# Tuning a nanobody against glycine cleavage system H protein

The starting design is a nanobody that sits against strands and loops of a bacterial glycine cleavage system H protein. All structures and binding effects described here are computed predictions, with no laboratory measurement behind them.

Target sequence: MTNKVIKNLYYTKSDEWLKVEDDMGTVGITDYAQDQLGDIVYLEKIKKGKKLKQGEALTTIESVKAVSDVNTPVSGEVIEVNEKVMEDTSIINKEPYGEGWIAKINIDNKDELKKLMNNQEYSEYRKE

Starting nanobody: EVQLVESGGGLVQAGGSLRLSCVASGINADLFFMAWYRQPPGNERDWVATIYRGRTYYADSVKGRFTVSRDNAKNTLYLQMNSLEPEDTATYYCWDLKRKIWGQGTLVTVSS

The two are predicted to dock like this:
């Protein structure tokens, strides 16, 4: 089965997605990433107000197979955290692009989007 | 630093049982988040089982036959393998998920 890749999102090489709405970015991990990790058992708490540079660890995911960082696709400040996911990490496995979003970032610099991949580039990157 | 040493591997006939041990050494070793992997000859390492804070998880291929457990007093992780099949032949490794440390491996050969 081919993992889903959604149009109109930005993607990172470390398997995060970003949905941009004005100056707000919603961040999650891709369907490929959740499939590779297996069942997610813990997500490190994220503080609202945390400031990050592009590529820095937003949080850490712990799964039955691995411990992996979730890196922010863009520089910015965490303005919202998905509390449902913090309470039930299995939502990330079930709906990685939907209810399984992790955090919302107030984007500092939209020029950084030029460094991210679109859906076609990400699909090609993850063909193996 | 934490070190992991597996033991208990060997040759066993199909249908048999074997118990693997993984002894952790190091100050205040923590076995709450540990896994077993296996590498069949000529293949990649495959996930087998995980223990996370007393909860256990298993690959579909081993559910009902394998049991992961731990004895914190002995700093030891166990893998009880029952109803062994030739497809279970592999080098078995314990894995500390947080420290990203592999053990040296112990070979299990299941003959038909």
């Amino acid at each position: 089965m081919t993992n889903k890749v959604i149009k109109n999102l930005y993607y990172t090489k470390s398997d995060e997605w970003l949905k941009v709405e004005d100056d707000m970015g919603t961040v999650g991990i891709t369907d490929y990433a959740q499939d590779q990790l297996g069942d997610i058992v813990y997500l490190e708490k994220i503080k609202k107000g945390k400031k990050l540079k592009q590529g820095e660890a937003l949080t850490t995911i712990e799964s039955v197979k691995a411990v992996s960082d979730v890196n922010t696709p863009v520089s910015g400040e965490v303005i919202e955290v998905n509390e449902k996911v913090m309470e039930d990490t299995s939502i990330i496995n079930k709906e990685p692009y939907g209810e399984g979003w992790i955090a919302k970032i107030n984007i500092d610099n939209k020029d950084e989007l030029k460094k991210l991949m679109n859906n076609q580039e990400y699909s090609e990157y993850r063909k193996e | 630093e934490v070190q992991l040493v597996e033991s208990g591997g060997g040759l066993v006939q199909a249908g048999g049982s074997l118990r693997l041990s993984c002894v952790a050494s190091g100050i205040n070793a923590d076995l709450f988040f540990m896994a077993w992997y296996r590498q069949p000859p000529g293949n990649e390492r495959d996930w087998v089982a995980t223990i996370y804070r007393g909860r256990t998880y298993y690959a579909d291929s081993v559910k009902g036959r394998f049991t992961v457990s731990r004895d914190n007093a002995k700093n030891t992780l166990y893998l009880q393998m029952n109803s062994l099949e030739p497809e279970d032949t592999a080098t078995y490794y314990c894995w500390d998920l947080k420290r990203k440390i592999w053990g040296q491996g112990t070979l299990v050969t299941v003959s038909s």

Residues are numbered sequentially along each chain, without an antibody numbering scheme. The binder's W47, T50 and Y57 gather around the target's loop residue V64, while its F33, Y52 and Y57 meet target V41. Framework residue Y37 hydrogen-bonds to the backbone of target K65. From CDR3, L97 rests on target K65 and A66, and K98 forms a salt bridge with target E62.

## Round 1: A35V and Y52T

In CDR1, A35 grazes target V64, and in CDR2, Y52 leans on target V41. Swapping both is predicted to be very damaging. No reliable binding pose emerges, possibly because valine crowds a tight spot or threonine falls short of V41.

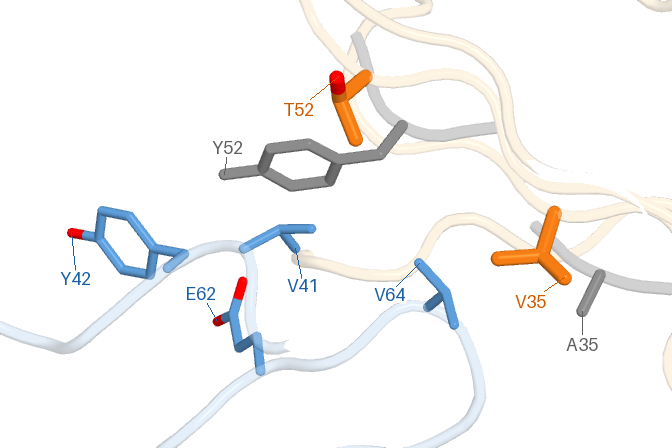
A35V and Y52T near target V41, Y42, E62 and V64, with old side chains gray, new ones orange and target residues blue. Here and below, any dashes link polar atoms that lie close in one sampled model; some don't hold up in repeat predictions, and the text doesn't count them.

## Round 2: T50R

T50 in CDR2 touches target V64 and hydrogen-bonds to its backbone. Arginine brings a large predicted loss. The binder's placement becomes uncertain, and a long, charged side chain probably fits poorly against this valine.

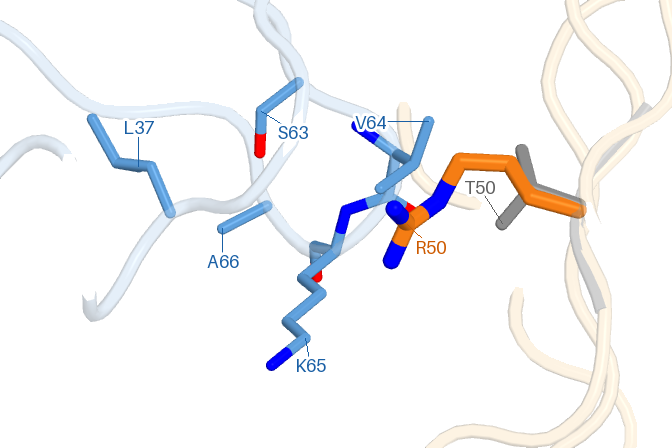
T50R laid onto the earlier pose, near target S63, V64 and K65.

## Round 3: F33W and Y57I

F33 in CDR1 contacts target V41 and E62, while Y57 in CDR2 spans target V41 and V64. The variant is far inferior by the score, so the starting design remains the current lead. With no dependable pose, neither the bulkier tryptophan nor the loss of the ring at 57 can be singled out.

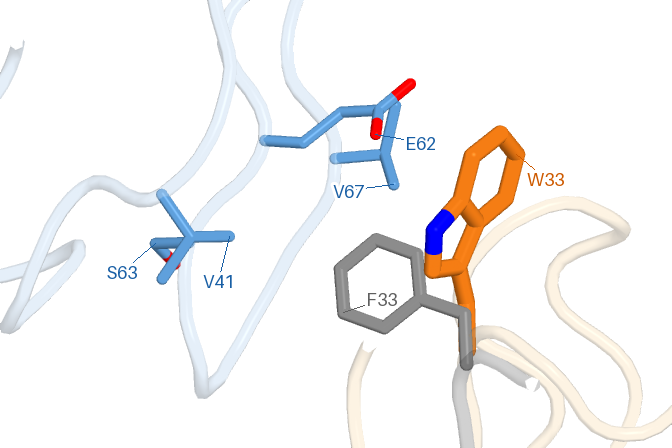
F33W beside target V41, E62, S63 and V67.

## Round 4: Y57F

This swap removes only the hydroxyl from the ring lying over target V41 and V64. It is predicted to strengthen binding and enters the current lead. F57 keeps both contacts, while binder F33 loses touch with V41. The contacts do not explain the gain, though a less polar ring plausibly suits the valines.

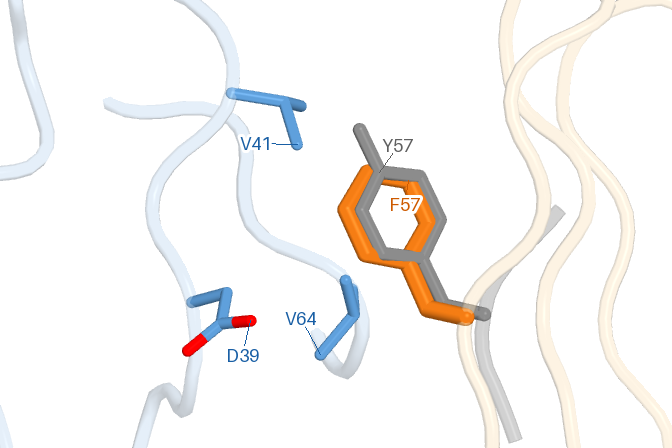
Y57F with target D39, V41 and V64.

## Round 5: F33Y and F57A

F33 now rests against target E62 and V67, and F57 covers the target's V41 and V64. Together, the swaps are predicted to destabilize the complex severely. Y33 adds hydrogen bonds to the target backbone at S63 and A66, and binder Y52 reaches target Y42, but A57 loses V41. The missing ring may cost more than the new contacts repay.

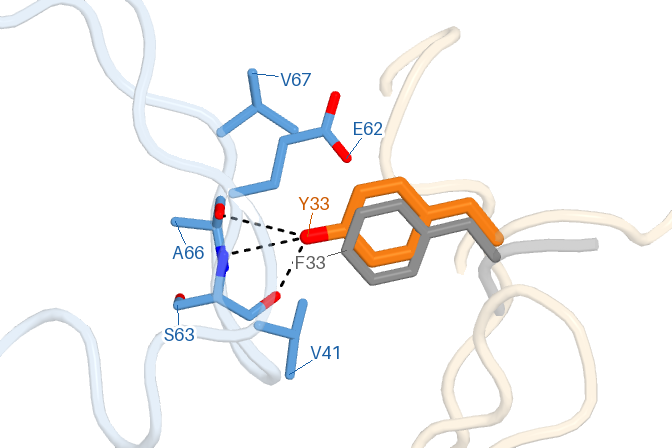
F33Y among target E62, S63, A66 and V67.

## Round 6: Y52D and L97I

Y52 touches target V41, and L97 lies along target K65 and A66. The result is a large predicted loss. I97 keeps only A66, and D52 sits close to the target's negative E62. Charge repulsion is a likely culprit, even though binder R53 gains a salt bridge to E62 and binder R55 bonds to the V41 backbone.

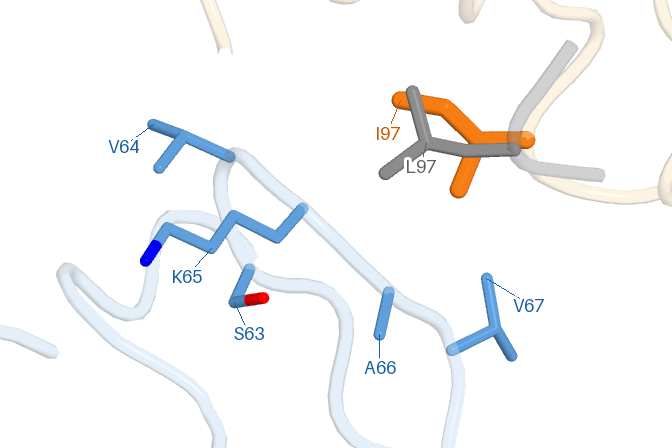
L97I beside the target stretch from S63 to V67.

## Round 7: F33Y and T50V

F33 contacts target E62 and V67, while T50 holds the backbone of target V64. This pair is predicted to weaken binding sharply. No trustworthy pose results, but valine lacks threonine's hydroxyl, so a lost hydrogen bond may contribute.

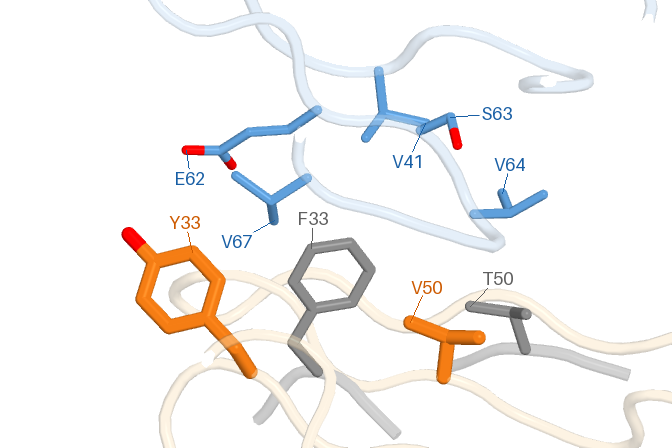
F33Y and T50V near target E62, V64 and V67.

## Round 8: L97I

Here the leucine against target K65 and A66 changes alone. The swap is predicted to be tolerated, with no real change, and the current lead keeps L97. Isoleucine again touches only A66, which suggests that Y52D drove the loss in round 6.

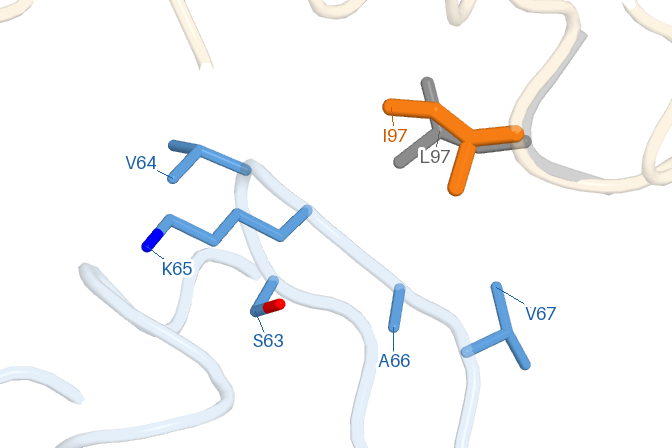
L97I near target K65, A66 and V67.

## Round 9: D30G and K98S

D30 in CDR1 has no lasting contact with the target, whereas K98 pairs with target E62. The variant is inferior by the score. Neither new residue engages the target steadily, making the missing salt bridge the likelier cause.

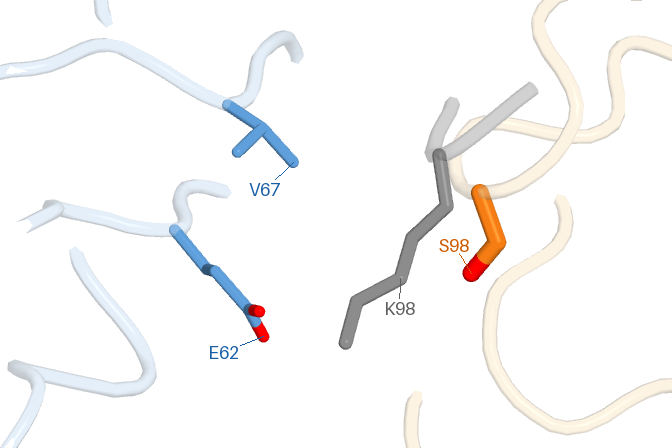
K98S with target E62 and V67.

## Round 10: T50V and F57K

Both T50 and F57 press on target V64, and F57 also covers target V41. Replacing them is predicted to be highly damaging. The binder has no convincing placement, perhaps because it gives up a hydrogen bond while bringing a charge to a hydrophobic patch.

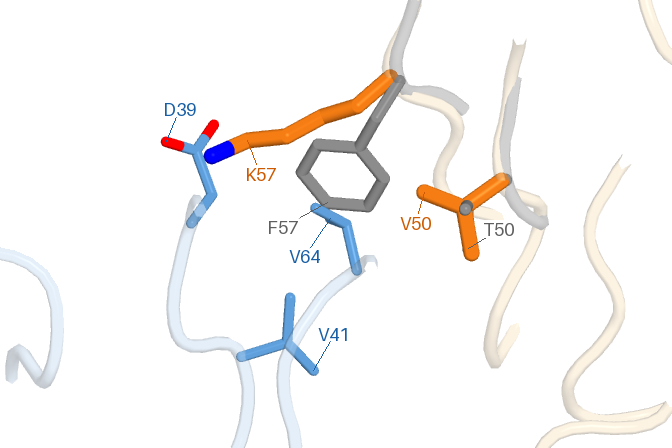
T50V and F57K laid onto the earlier pose, near target D39, V41 and V64.

## Round 11: F33N and K98R

F33 sits against target E62 and V67, and K98 forms its salt bridge with the same glutamate. The combination is predicted to be advantageous, and both swaps join the current lead.

R98 keeps the salt bridge and also lies against E62. N33 only brushes that residue, while binder Y52 gains a hydrogen bond to it. More polar surroundings probably suit the carboxylate, although the credit cannot be divided between the swaps.

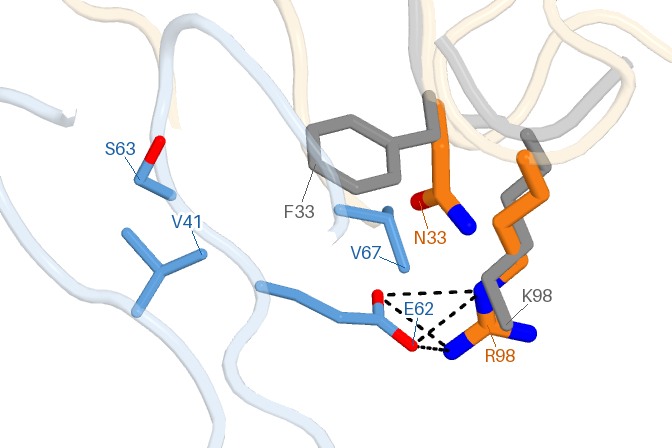
F33N and K98R around target V41, E62, S63 and V67.

## Round 12: G54D and L97V

G54 in CDR2 makes no steady target contact, and L97 touches target K65 and A66. These swaps are predicted to stabilize the complex, so both carry forward.

V97 keeps leucine's contacts and D54 gains none, but the interface shifts around them. Binder N33 now hydrogen-bonds to target E62 and the S63 backbone, and binder F57 reaches target D39. Meanwhile, the binder's Y37, W47 and Y52 lose their hydrogen bonds to the target. The shorter valine may let the surfaces settle differently, though neither swap is tested alone.

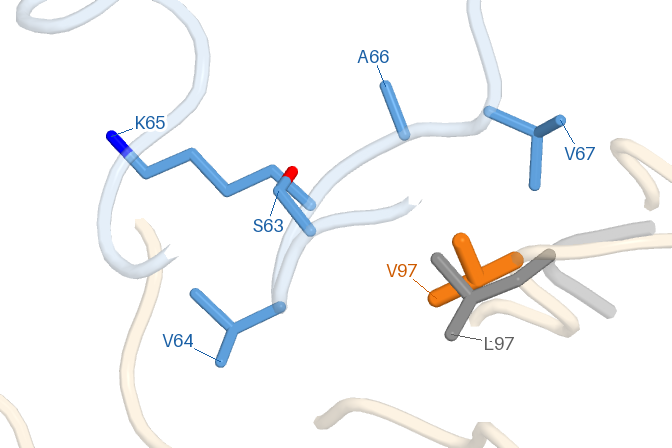
L97V alongside target S63 through V67.

## Round 13: N33L and R99K

N33 bonds to target E62 and S63, while R99 in CDR3 has no consistent target partner. Changing both is predicted to weaken binding. L33 only skims target V41, E62 and S63, K99 stays unengaged, and binder V97 slips off target K65. Leucine's inability to form side-chain hydrogen bonds is the probable reason.

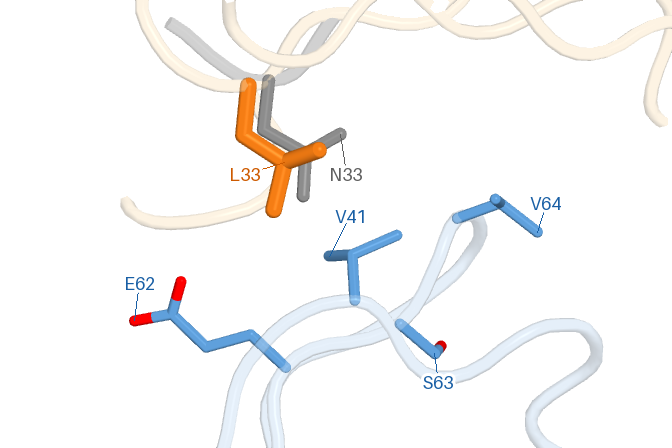
N33L near target V41, E62, S63 and V64.

## Round 14: A35P and F57H

A35 lightly touches target V64, and F57 covers target D39, V41 and V64. A large predicted loss follows. H57 retains only V64, and P35 grazes target V64 and K65. The hydrogen bond to the K65 backbone passes from binder W95 to binder Y37, and binder V97 trades K65 for target V67. Histidine may cover the patch poorly, or proline may distort the nanobody's backbone.

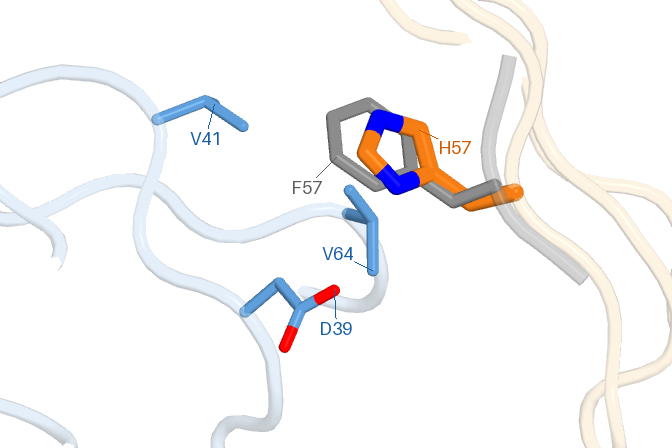
F57H with target D39, V41 and V64.

## Round 15: Y52W

Y52 rests on target V41. Tryptophan comes out about level by the score, leaving the current lead unchanged. W52 keeps V41, reaches target Y42 and hydrogen-bonds to target E62. There seems to be room for a larger ring, but the contacts do not explain why it brings no gain.

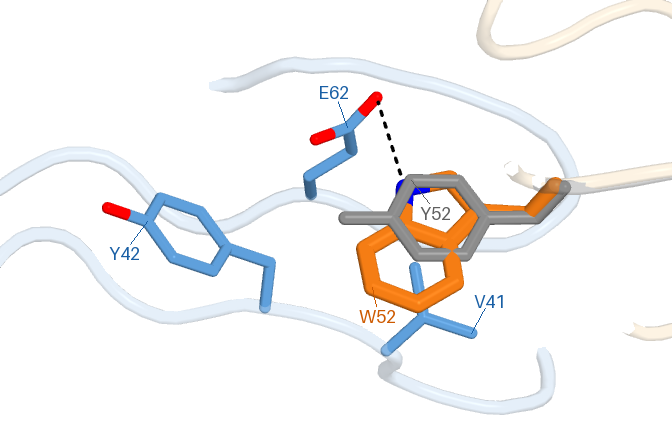
Y52W beside target V41, Y42 and E62.

## Round 16: F57N and R98S

F57 lies across target D39, V41 and V64, and R98 pairs with target E62. Small polar replacements are predicted to destabilize the complex greatly. No reliable pose remains, plausibly because hydrophobic cover and charge pairing disappear together.

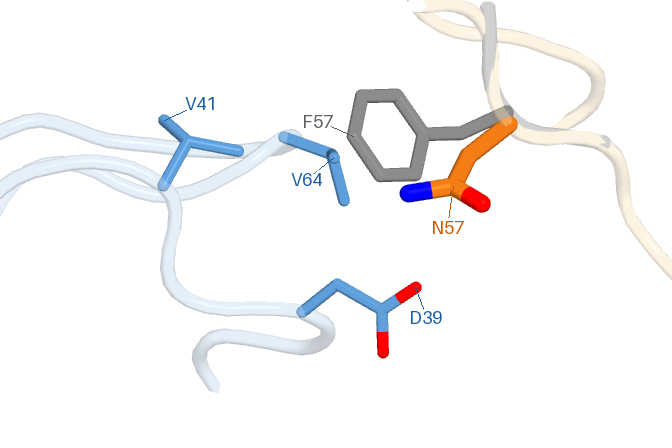
F57N laid onto the earlier pose, near target D39, V41 and V64.

## Round 17: N33L and V97L

N33 hydrogen-bonds to target E62 and S63, and V97 contacts target K65 and A66. This variant is inferior by the score. L97 keeps the same partners, but L33 touches E62 without either hydrogen bond, and binder W95 loses its bond to the K65 backbone. As in round 13, lost polar contacts are a likely cause.

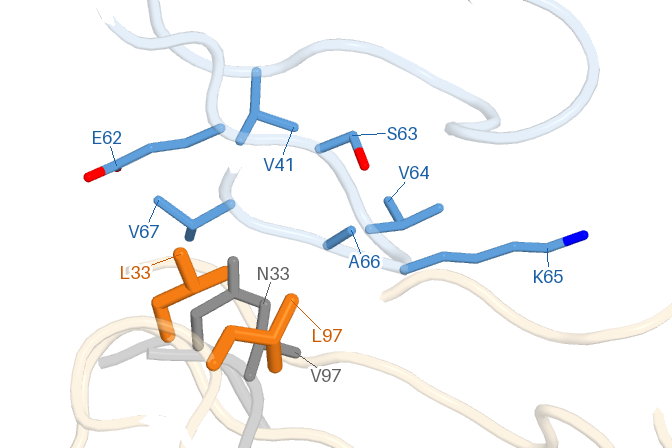
N33L and V97L near target E62, S63, K65 and A66.

## The resulting design

The best design is the one from round 12, carrying F33N, G54D, Y57F, L97V and K98R. It is far superior to the start by the score, and its interface is predicted with confidence.

Final sequence: EVQLVESGGGLVQAGGSLRLSCVASGINADLFNMAWYRQPPGNERDWVATIYRDRTFYADSVKGRFTVSRDNAKNTLYLQMNSLEPEDTATYYCWDVRRKIWGQGTLVTVSS

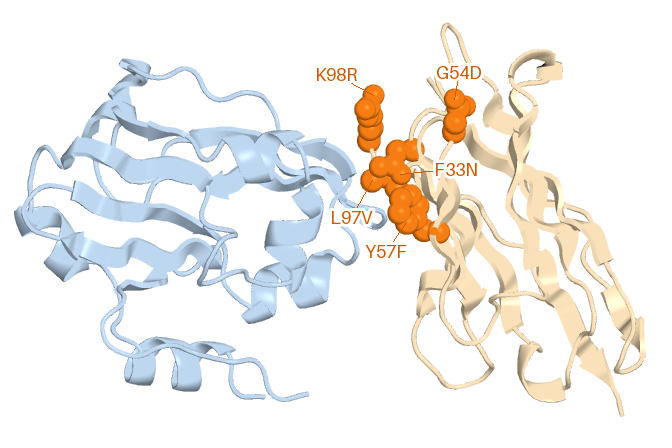
The whole final complex, with the target pale blue, the binder pale orange and side chains changed from the start as orange spheres.

## What this target wants

The predictions favor hydrophobic cover over target V41 and V64, supplied by the binder's W47, an aromatic residue at 52 and phenylalanine at 57. Y57F is the only predicted gain traced to a single swap. They also favor hydrogen bonds to the target backbone, from binder T50 to V64 and from binder W95 to K65.

Around target E62, the favored combination is asparagine at binder position 33 and a positive side chain at 98, arginine in the best design. Position 97 appears more forgiving, accepting valine, leucine or isoleucine against target A66.

The predictions argue against a negative charge at binder position 52, leucine in place of N33, serine at 98, arginine or valine at 50, and small, aliphatic or strongly polar replacements for the ring at 57. Apart from T50R, those warnings come from paired swaps, so the blame on any one residue is an inference.